Substitutions in a nanobody against an EVE domain-containing protein

Target, an EVE domain-containing protein from Gammaproteobacteria: MAVWLLKTEPGEFSIDDLAERGSDGEPWNGIRNYQARNFLREMQVGDLVLIYHSACATPGIVGLAEVIRDAYPDPDALNPESRYFDPKSHADNIRWSLIDVRFLQKYSAPLSLKAIKAEPSLGEMKLVNSSRLSVSPVTEAEYQTLCSLLHVDAMGNALD

Starting nanobody, numbered sequentially along its chain: QVQLQESGGGLVQAGSSLRLACAATGSIGILDFMGWYRQAPGKQRGMVAIIFNTGSTYYADSVKGRFTISRDNAKNTVYLQMNSLKPEDTATYYCHAIDFGGGVSRKDRAYYWGQGTQVTVSS

The two are predicted to dock like this:
């Protein structure tokens, strides 16, 4: 079981919007960075996903989701009316991928980017070092530290 | 504006086949995501099969090898061929579609559900 982080702008699609999808889950489309796409292709069903709110007043980790469908071709790549259209993609070679995620938890106290940057053991986290990536891996050690700071167990349940 | 019209449900004996169809009507282009979900009484709605405008398909484990999803993009219609039906397949089958609206924003996305069609498989 691996852990990943997905960035989203809450004004576009928030943790609450994901929660409203319930068990149906949500296709996470629109990824157009090669490194991010390669990370999507590494994901497996059952992997955990931290949801990070960007481009807002208090950027931070706000919740937990799980991967419910492995990477598959992003249908927007072939749609000329999409802002994510890719004229180099063709029906037999779609260059971009997405995965589906399902809501698990909304954290009662989000973990701000400021707090993450203040923690020395998270200094090598890709969220900190590669801030332009919207999809990134989270190591087991980083995830344990994040869960400690959030006061949750590995499945996002609050600790006593 | 988009409406999903299901057809093909009914009462059949175990081992029989059924073919469901769902036509999307309205002022839209090709829907990015179409599929079938089912709900038995007292259970949560679950994915049965989905198909994208790219042709990629996904199936629930319980129907793999027995059900086949296909689509006709020119007609915005999705089909579910259900073979070797079992009493456990008894449910209301809902057509589902997602229009990404060319983006990732919640305000541009549209989620559509059909009214459902009953499939009953008797032993």
């Amino acid at each position: 079981m691996a852990v990943w982080l997905l960035k989203t702008e809450p004004g576009e699609f928030s943790i609450d919007d994901l929660a409203e999808r319930g068990s149906d889950g949500e296709p996470w489309n629109g990824i157009r960075n090669y490194q991010a796409r390669n990370f999507l292709r590494e994901m497996q069903v059952g992997d955990l996903v931290l949801i990070y709110h960007s481009a807002c007043a208090t950027p931070g980790i706000v919740g937990l989701a799980e991967v419910i469908r492995d990477a598959y071709p992003d249908p927007d790549a072939l749609n000329p009316e999409s802002r994510y259209f890719d004229p180099k993609s063709h029906a037999d070679n779609i260059r971009w991928s997405l995965i589906d995620v399902r809501f698990l938890q909304k954290y009662s106290a989000p973990l701000s980017l400021k707090a993450i940057k203040a923690e020395p053991s998270l200094g090598e986290m890709k969220l900190v070092n590669s801030s332009r990536l919207s999809v990134s891996p989270v190591t087991e050690a980083e995830y344990q530290t994040l869960c400690s700071l959030l006061h949750v167990d590995a499945m996002g349940n609050a600790l006593d | 504006q988009v409406q999903l019209q299901e057809s093909g449900g009914g009462l059949v004996q175990a081992g029989s086949s059924l073919r469901l169809a769902c036509a999307a009507t309205g002022s839209i282009g090709i829907l990015d995501f179409m599929g079938w979900y089912r709900q038995a009484p007292g259970k949560q709605r679950g994915m049965v099969a989905i198909i994208f405008n790219t042709g990629s398909t996904y199936y629930a484990d319980s129907v793999k090898g027995r059900f086949t999803i296909s689509r006709d993009n020119a007609k915005n219609t999705v089909y579910l061929q259900m073979n070797s039906l079992k009493p456990e397949d008894t449910a209301t089958y809902y057509c589902h579609a997602i229009d990404f609206g060319g983006g990732v924003s919640r305000k541009d996305r549209a989620y559509y559900w059909g009214q459902g069609t009953q499939v009953t498989v008797s032993s």

All structures and binding outcomes here are predicted, not measured.

1. The first variant is p.Asp32Thr/p.Ile98Met/p.Phe100Gln. In the binder, CDR1's Asp32 sits near the like-charged target Asp76, while CDR3's Ile98 and Phe100 lie against target Pro27, with Phe100 also reaching target Asn29 and Pro75. As for these substitutions, the binder ends up with worse predicted binding and no reliable placement. Losing hydrophobic contact may outweigh any relief of repulsion. The starting nanobody remains the working design.

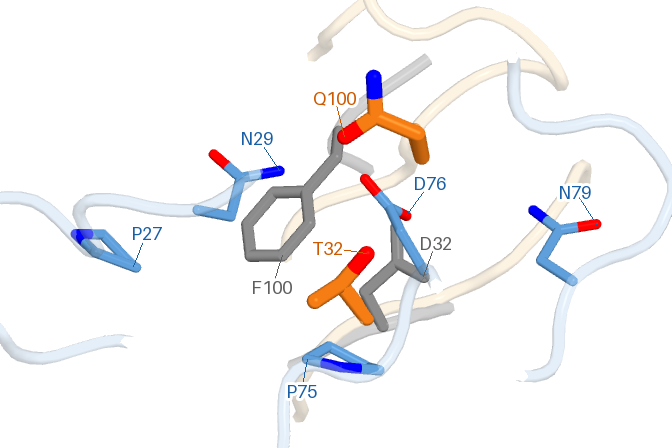
p.Phe100Gln/p.Asp32Thr overlaid on the earlier pose, with old side chains gray, new ones orange, and target residues, including Pro27, Asn29 and Asp76, blue. In every panel, a dashed line is a polar contact in that particular model; the text goes by what most predictions agree on, which may be fewer bonds.

2. In p.Phe52Val/p.Thr54Lys/p.Ile98Asn, CDR2 changes along with Ile98. Binder Phe52 rests on target Tyr72, and Thr54 on target Pro75 and Ile94. The likely effect is that modelled binding gets much weaker. No dependable complex emerges, perhaps because smaller or more polar replacements cover these nonpolar surfaces poorly.

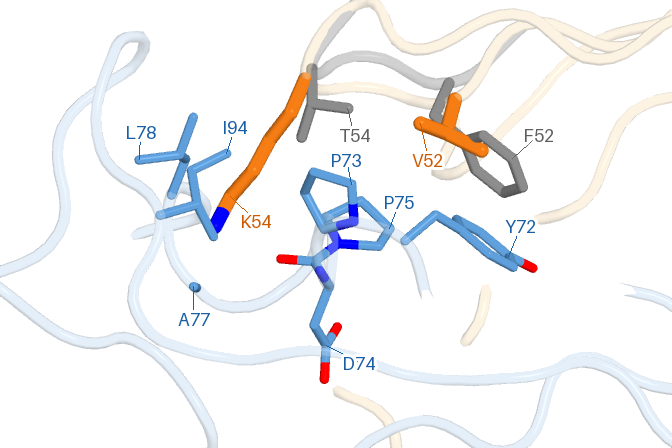
p.Thr54Lys/p.Phe52Val overlaid on the earlier pose, near target Tyr72, Pro75 and Ile94.

3. Next, p.Phe33Ile/p.Thr54Arg/p.Gly103Leu alters Thr54 again, plus CDR1's Phe33, which touches target Pro27, and CDR3's Gly103, whose backbone hydrogen-bonds to target Asn29. Per the model, this probably impairs recognition severely. The binder's position becomes uncertain. Leucine may hinder a loop shape that glycine allows, though the other substitutions could matter as much.

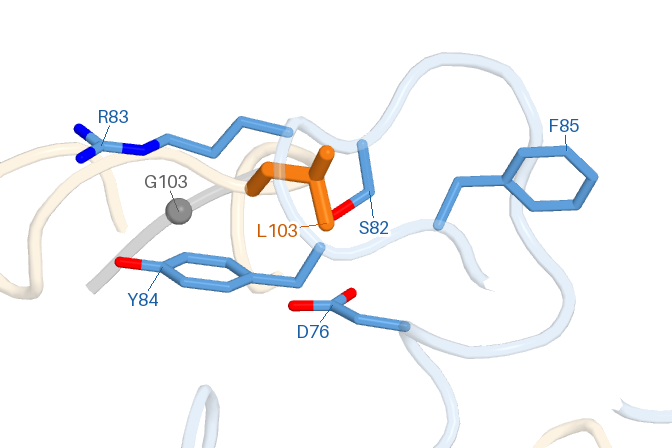
p.Gly103Leu overlaid on the earlier pose, near target Ser82, Arg83 and Tyr84.

4. The variant p.Tyr58Glu/p.Phe100Ser/p.Gly102Gln replaces Phe100, CDR2's Tyr58, which leans on target Arg69 and Tyr72, and CDR3's Gly102, whose backbone hydrogen-bonds to target Ser82 and Arg83. Where these substitutions are made, predicted affinity slips sharply. No clear binding mode remains, plausibly reflecting the loss of aromatic surface and loop flexibility.

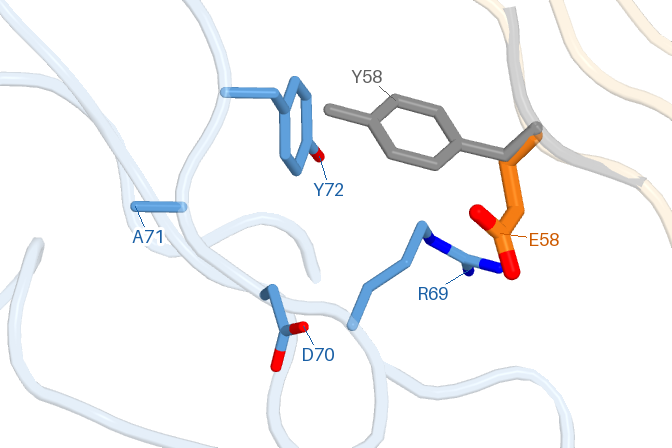
p.Tyr58Glu overlaid on the earlier pose, near target Arg69 and Tyr72.

5. With p.Ser56Val/p.Tyr58Phe/p.Ser105Leu, Tyr58 changes alongside CDR2's Ser56, which grazes target Pro73, and CDR3's Ser105, which meets target Glu12. Introducing them is predicted to raise binding, and this becomes the working design. Val56 settles against target Pro73, while Phe58 and Leu105 keep their predecessors' partners. Binder Lys107 gains contact with target Gly11, Glu12 and Phe13, as binder Arg106 loses its backbone bond to Glu12. Added nonpolar surface may help, but no substitution can be credited alone.

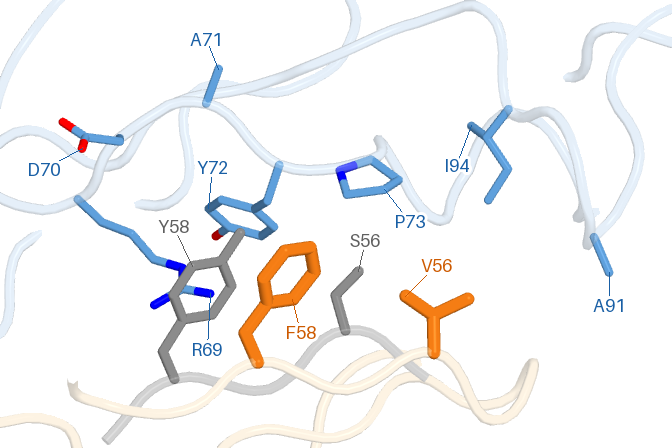
p.Tyr58Phe/p.Ser56Val beside target Arg69, Tyr72 and Pro73.

6. The variant p.Phe58Leu/p.Tyr59Asp/p.Ile98Ser replaces the ring against target Arg69 and Tyr72, a CDR2 neighbor with no lasting contact, and the isoleucine on target Pro27. As for this combination, the binder ends up binding far worse in the prediction and cannot be placed reliably. Reduced hydrophobic bulk is a possible cause.

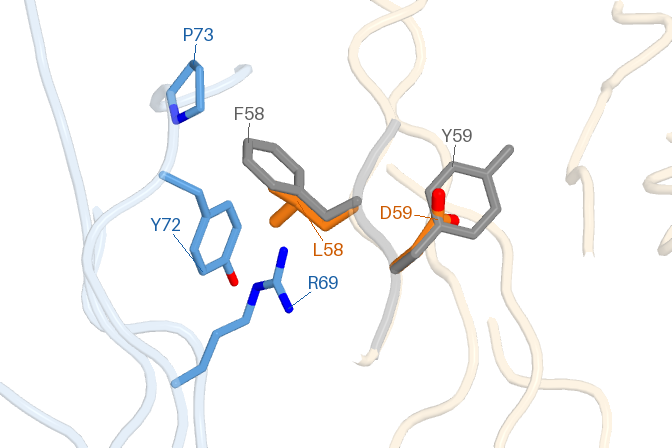
p.Phe58Leu/p.Tyr59Asp overlaid on the earlier pose, near target Arg69, Tyr72 and Pro73.

7. Next comes p.Phe33Trp/p.Ile50Glu/p.Ile98Leu. Binder Phe33 now lacks a consistent contact, CDR2's Ile50 lies against target Arg69, and Ile98 against target Pro27. The likely effect is that computed binding gets stronger, making this the working design. Trp33 spans target Pro27 and Pro75, Glu50 forms a salt bridge with target Arg69, and Leu98 only brushes Pro27. Binder Trp113 gains a hydrogen bond to target Asp24, and binder Asp32 no longer sits near target Asp76. The larger ring and complementary charge plausibly outweigh the contacts that binder Phe52 and Phe58 lose with target Tyr72 and Arg69, respectively.

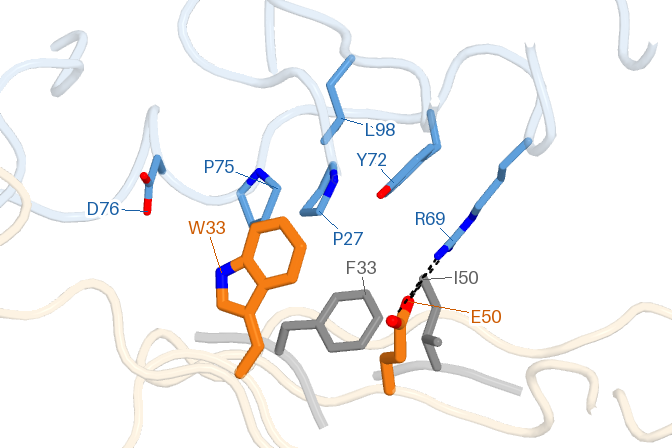
p.Phe33Trp/p.Ile50Glu beside target Pro27, Arg69 and Pro75.

8. In p.Phe52Thr/p.Val104Leu/p.Arg106Phe, the outgoing Phe52 now rests on target Pro75, and CDR3's Val104 skims target Arg83. Binder Arg106 touches target Phe13, pairs with target Glu26 and hydrogen-bonds to target Pro27 and Asn29. Per the model, recognition is probably greatly impaired. The binder shifts: Thr52 still meets Pro75 and Leu104's backbone bonds to Arg83, but Phe106 retains only Phe13. Losing arginine's polar network is a likely contributor.

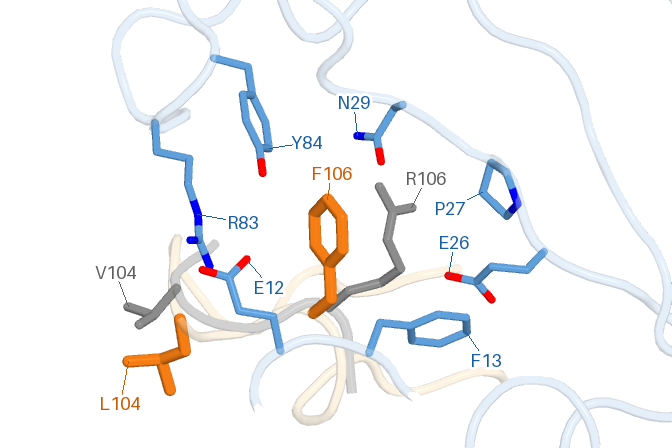
p.Arg106Phe/p.Val104Leu beside target Phe13, Glu26, Asn29 and Arg83.

9. The variant p.Phe52Ser/p.Leu105Val/p.Arg109Tyr changes the residues on target Pro75 and Glu12, plus CDR3's Arg109, which makes a salt bridge to target Glu26 and a hydrogen bond to target Asn29. Where these substitutions are made, expected affinity falls steeply. The model finds no convincing arrangement, perhaps partly because tyrosine cannot supply the positive charge.

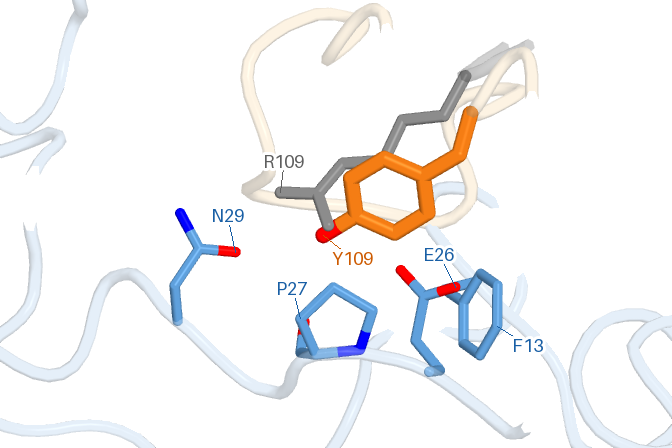
p.Arg109Tyr overlaid on the earlier pose, near target Glu26 and Asn29.

10. With p.Thr54Ser/p.Arg106Tyr/p.Lys107Tyr, Arg106 changes together with Thr54, now against target Asn79, and Lys107, which hydrogen-bonds to the target backbone at Gly11 and Glu12 and touches target Phe13 and Asp17. Introducing them is predicted to lower binding greatly. The complex is left unresolved, and neutral rings probably suit this acidic patch less well than flexible, positive side chains.

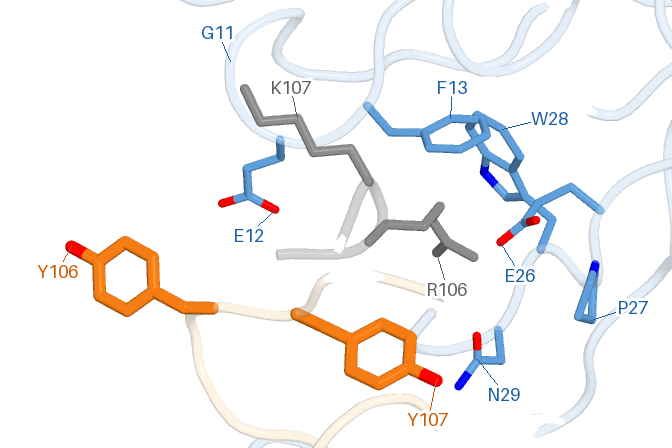
p.Arg106Tyr/p.Lys107Tyr overlaid on the earlier pose, near target Glu12, Phe13 and Glu26.

11. Next is p.Phe52Leu/p.Phe58Tyr/p.Phe100Tyr. Binder Phe52 contacts target Pro75, Phe58 target Tyr72 and Pro73, and Phe100 target Asp76. As for this set, the binder ends up with far worse modelled binding. Yet those contacts all persist, and Tyr58 adds a hydrogen bond to the Pro73 backbone. Binder Lys107 loses target Phe13, but the contacts do not explain so large a decline.

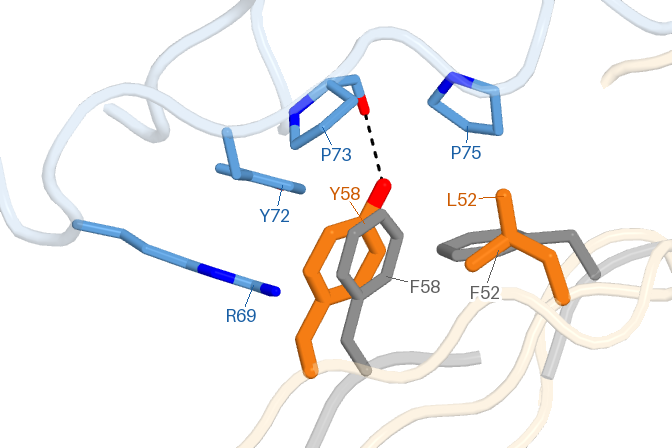
p.Phe58Tyr/p.Phe52Leu beside target Tyr72, Pro73 and Pro75.

12. The variant p.Glu50Tyr/p.Phe100His/p.Tyr111Gln replaces the partners of target Arg69 and Asp76, along with CDR3's Tyr111, which lies on target Arg21 and hydrogen-bonds to target Glu26. The likely effect is that predicted binding gets much weaker. No trustworthy placement results, and removing the charge opposite Arg69 and the ring on Arg21 may both contribute.

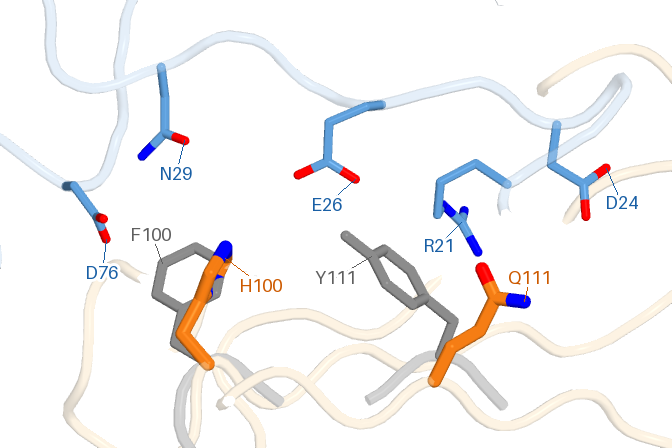
p.Tyr111Gln/p.Phe100His overlaid on the earlier pose, near target Arg21, Glu26 and Asp76.

13. In p.Phe52Leu/p.Thr54Met/p.Leu98Phe, the outgoing residues touch target Pro75, Asn79 and, faintly, Pro27, respectively. Per the model, this probably impairs recognition. Leu52 meets target Tyr72, Met54 covers target Pro75, Leu78 and Ile94, and Phe98 rests on Pro27. However, binder Trp113 loses target Asp24, and binder Asp32 again approaches target Asp76, costs that may exceed the benefit of the new packing.

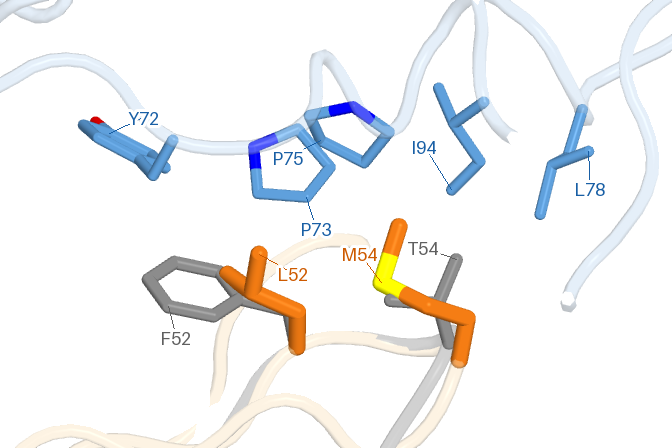
p.Thr54Met/p.Phe52Leu, with the old binder overlaid on the new pose, near target Tyr72, Pro75, Leu78 and Ile94.

14. The substitution p.Leu98Ile restores the original CDR3 residue where leucine brushes target Pro27. Where it is made, predicted affinity climbs, and the variant becomes the working design. Ile98 also touches Pro27 only lightly, but binder Val56 gains contact with target Leu78, and binder Tyr111 now lies against target Glu26. The benefit may be indirect, with the beta-branched side chain adjusting how the loops sit.

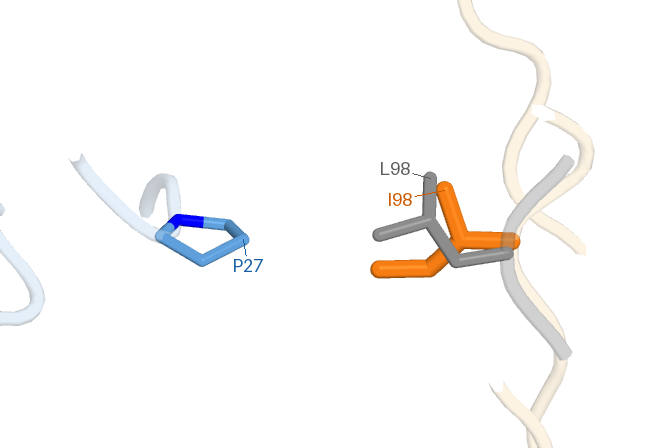
p.Leu98Ile beside target Pro27.

15. The substitution p.Arg109Leu replaces the CDR3 arginine that bonds to target Glu26 and Asn29. Introducing it is expected to lower binding drastically. The binder has no well-defined position afterward. Since nothing else is substituted, this points to a need for arginine's charge or hydrogen bonding, neither of which leucine offers.

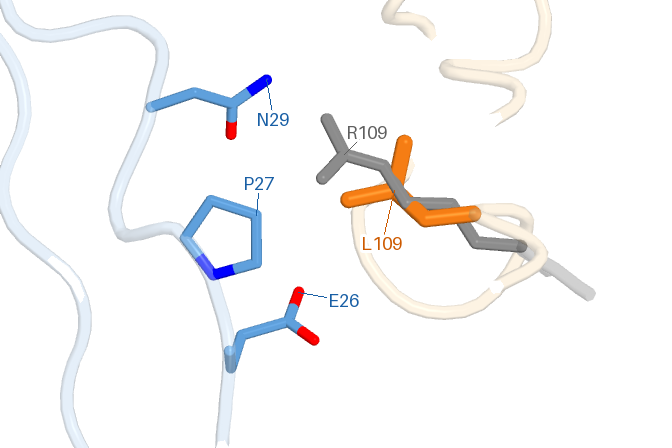
p.Arg109Leu beside target Glu26, Pro27 and Asn29.

16. The variant p.Phe52Tyr/p.Arg106Gln/p.Tyr111Trp alters Phe52, now on target Pro75 and Asp76, and Arg106 and Tyr111, both bonded to target Glu26. As for these substitutions, the binder ends up with far worse computed binding. Tyr52 adds hydrogen bonds to target Asp76 and Asn79. Gln106 hydrogen-bonds to Glu26 but loses the salt bridge and the bonds to target Asn29, while Trp111 leaves Glu26 altogether. The new bonds apparently cannot offset a thinner network around that glutamate.

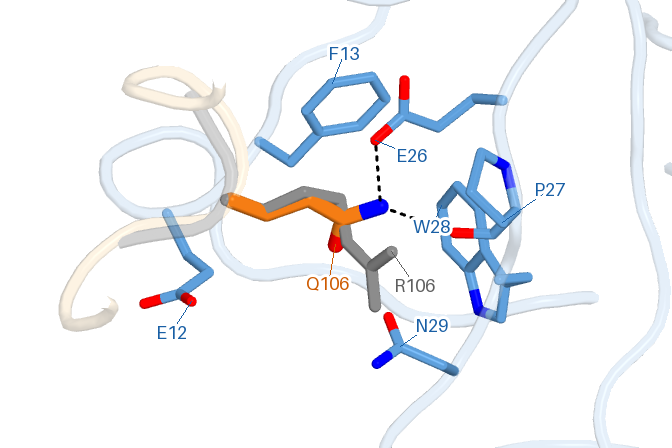
p.Arg106Gln beside target Phe13, Glu26, Pro27 and Asn29.

The best design overall is variant 14, which carries p.Phe33Trp/p.Ile50Glu/p.Ser56Val/p.Tyr58Phe/p.Ser105Leu. It is predicted to bind far better than the starting nanobody, through a confidently modelled interface.

Final sequence: QVQLQESGGGLVQAGSSLRLACAATGSIGILDWMGWYRQAPGKQRGMVAEIFNTGVTFYADSVKGRFTISRDNAKNTVYLQMNSLKPEDTATYYCHAIDFGGGVLRKDRAYYWGQGTQVTVSS

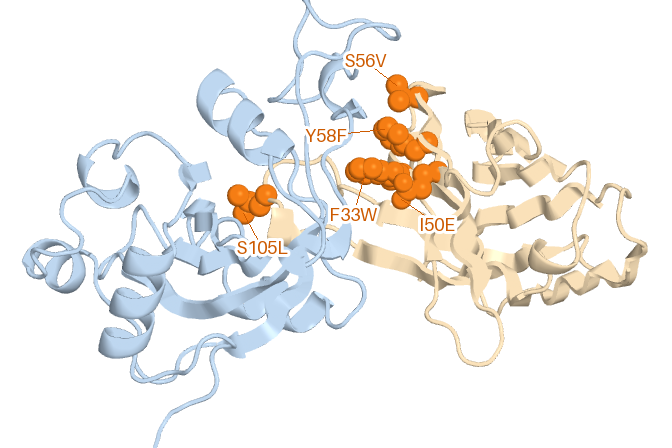
The whole final complex, with the target pale blue, the binder pale orange, and side chains that differ from the start as orange spheres.

The predictions favor a positively charged CDR3 against the target's acidic loops. Binder Arg106 and Arg109 engage target Glu26 and Asn29, binder Lys107 follows target Gly11 to Phe13, and binder Tyr111 links target Arg21 and Glu26. Of these, only Arg109 is tested alone. Binder Leu105 rests on target Glu12, framework Trp113 holds target Asp24, and isoleucine is preferred to leucine at binder position 98.

In CDR1 and CDR2, the predictions favor aromatic or nonpolar side chains, namely Trp33, Phe52, Val56 and Phe58, over the target surface around Tyr72, Pro75 and Leu78, with an acidic binder Glu50 facing target Arg69. These preferences rest on combined substitutions, so individual contributions are uncertain.

The predictions disfavor neutralizing the binder's CDR3 charges at 106, 107 and 109, and every variant replacing binder Phe52, Thr54 or Phe100 fares worse, although always alongside other changes. Extra packing or hydrogen bonds do not appear to pay when they come at the expense of the contacts with target Asp24 and Glu26.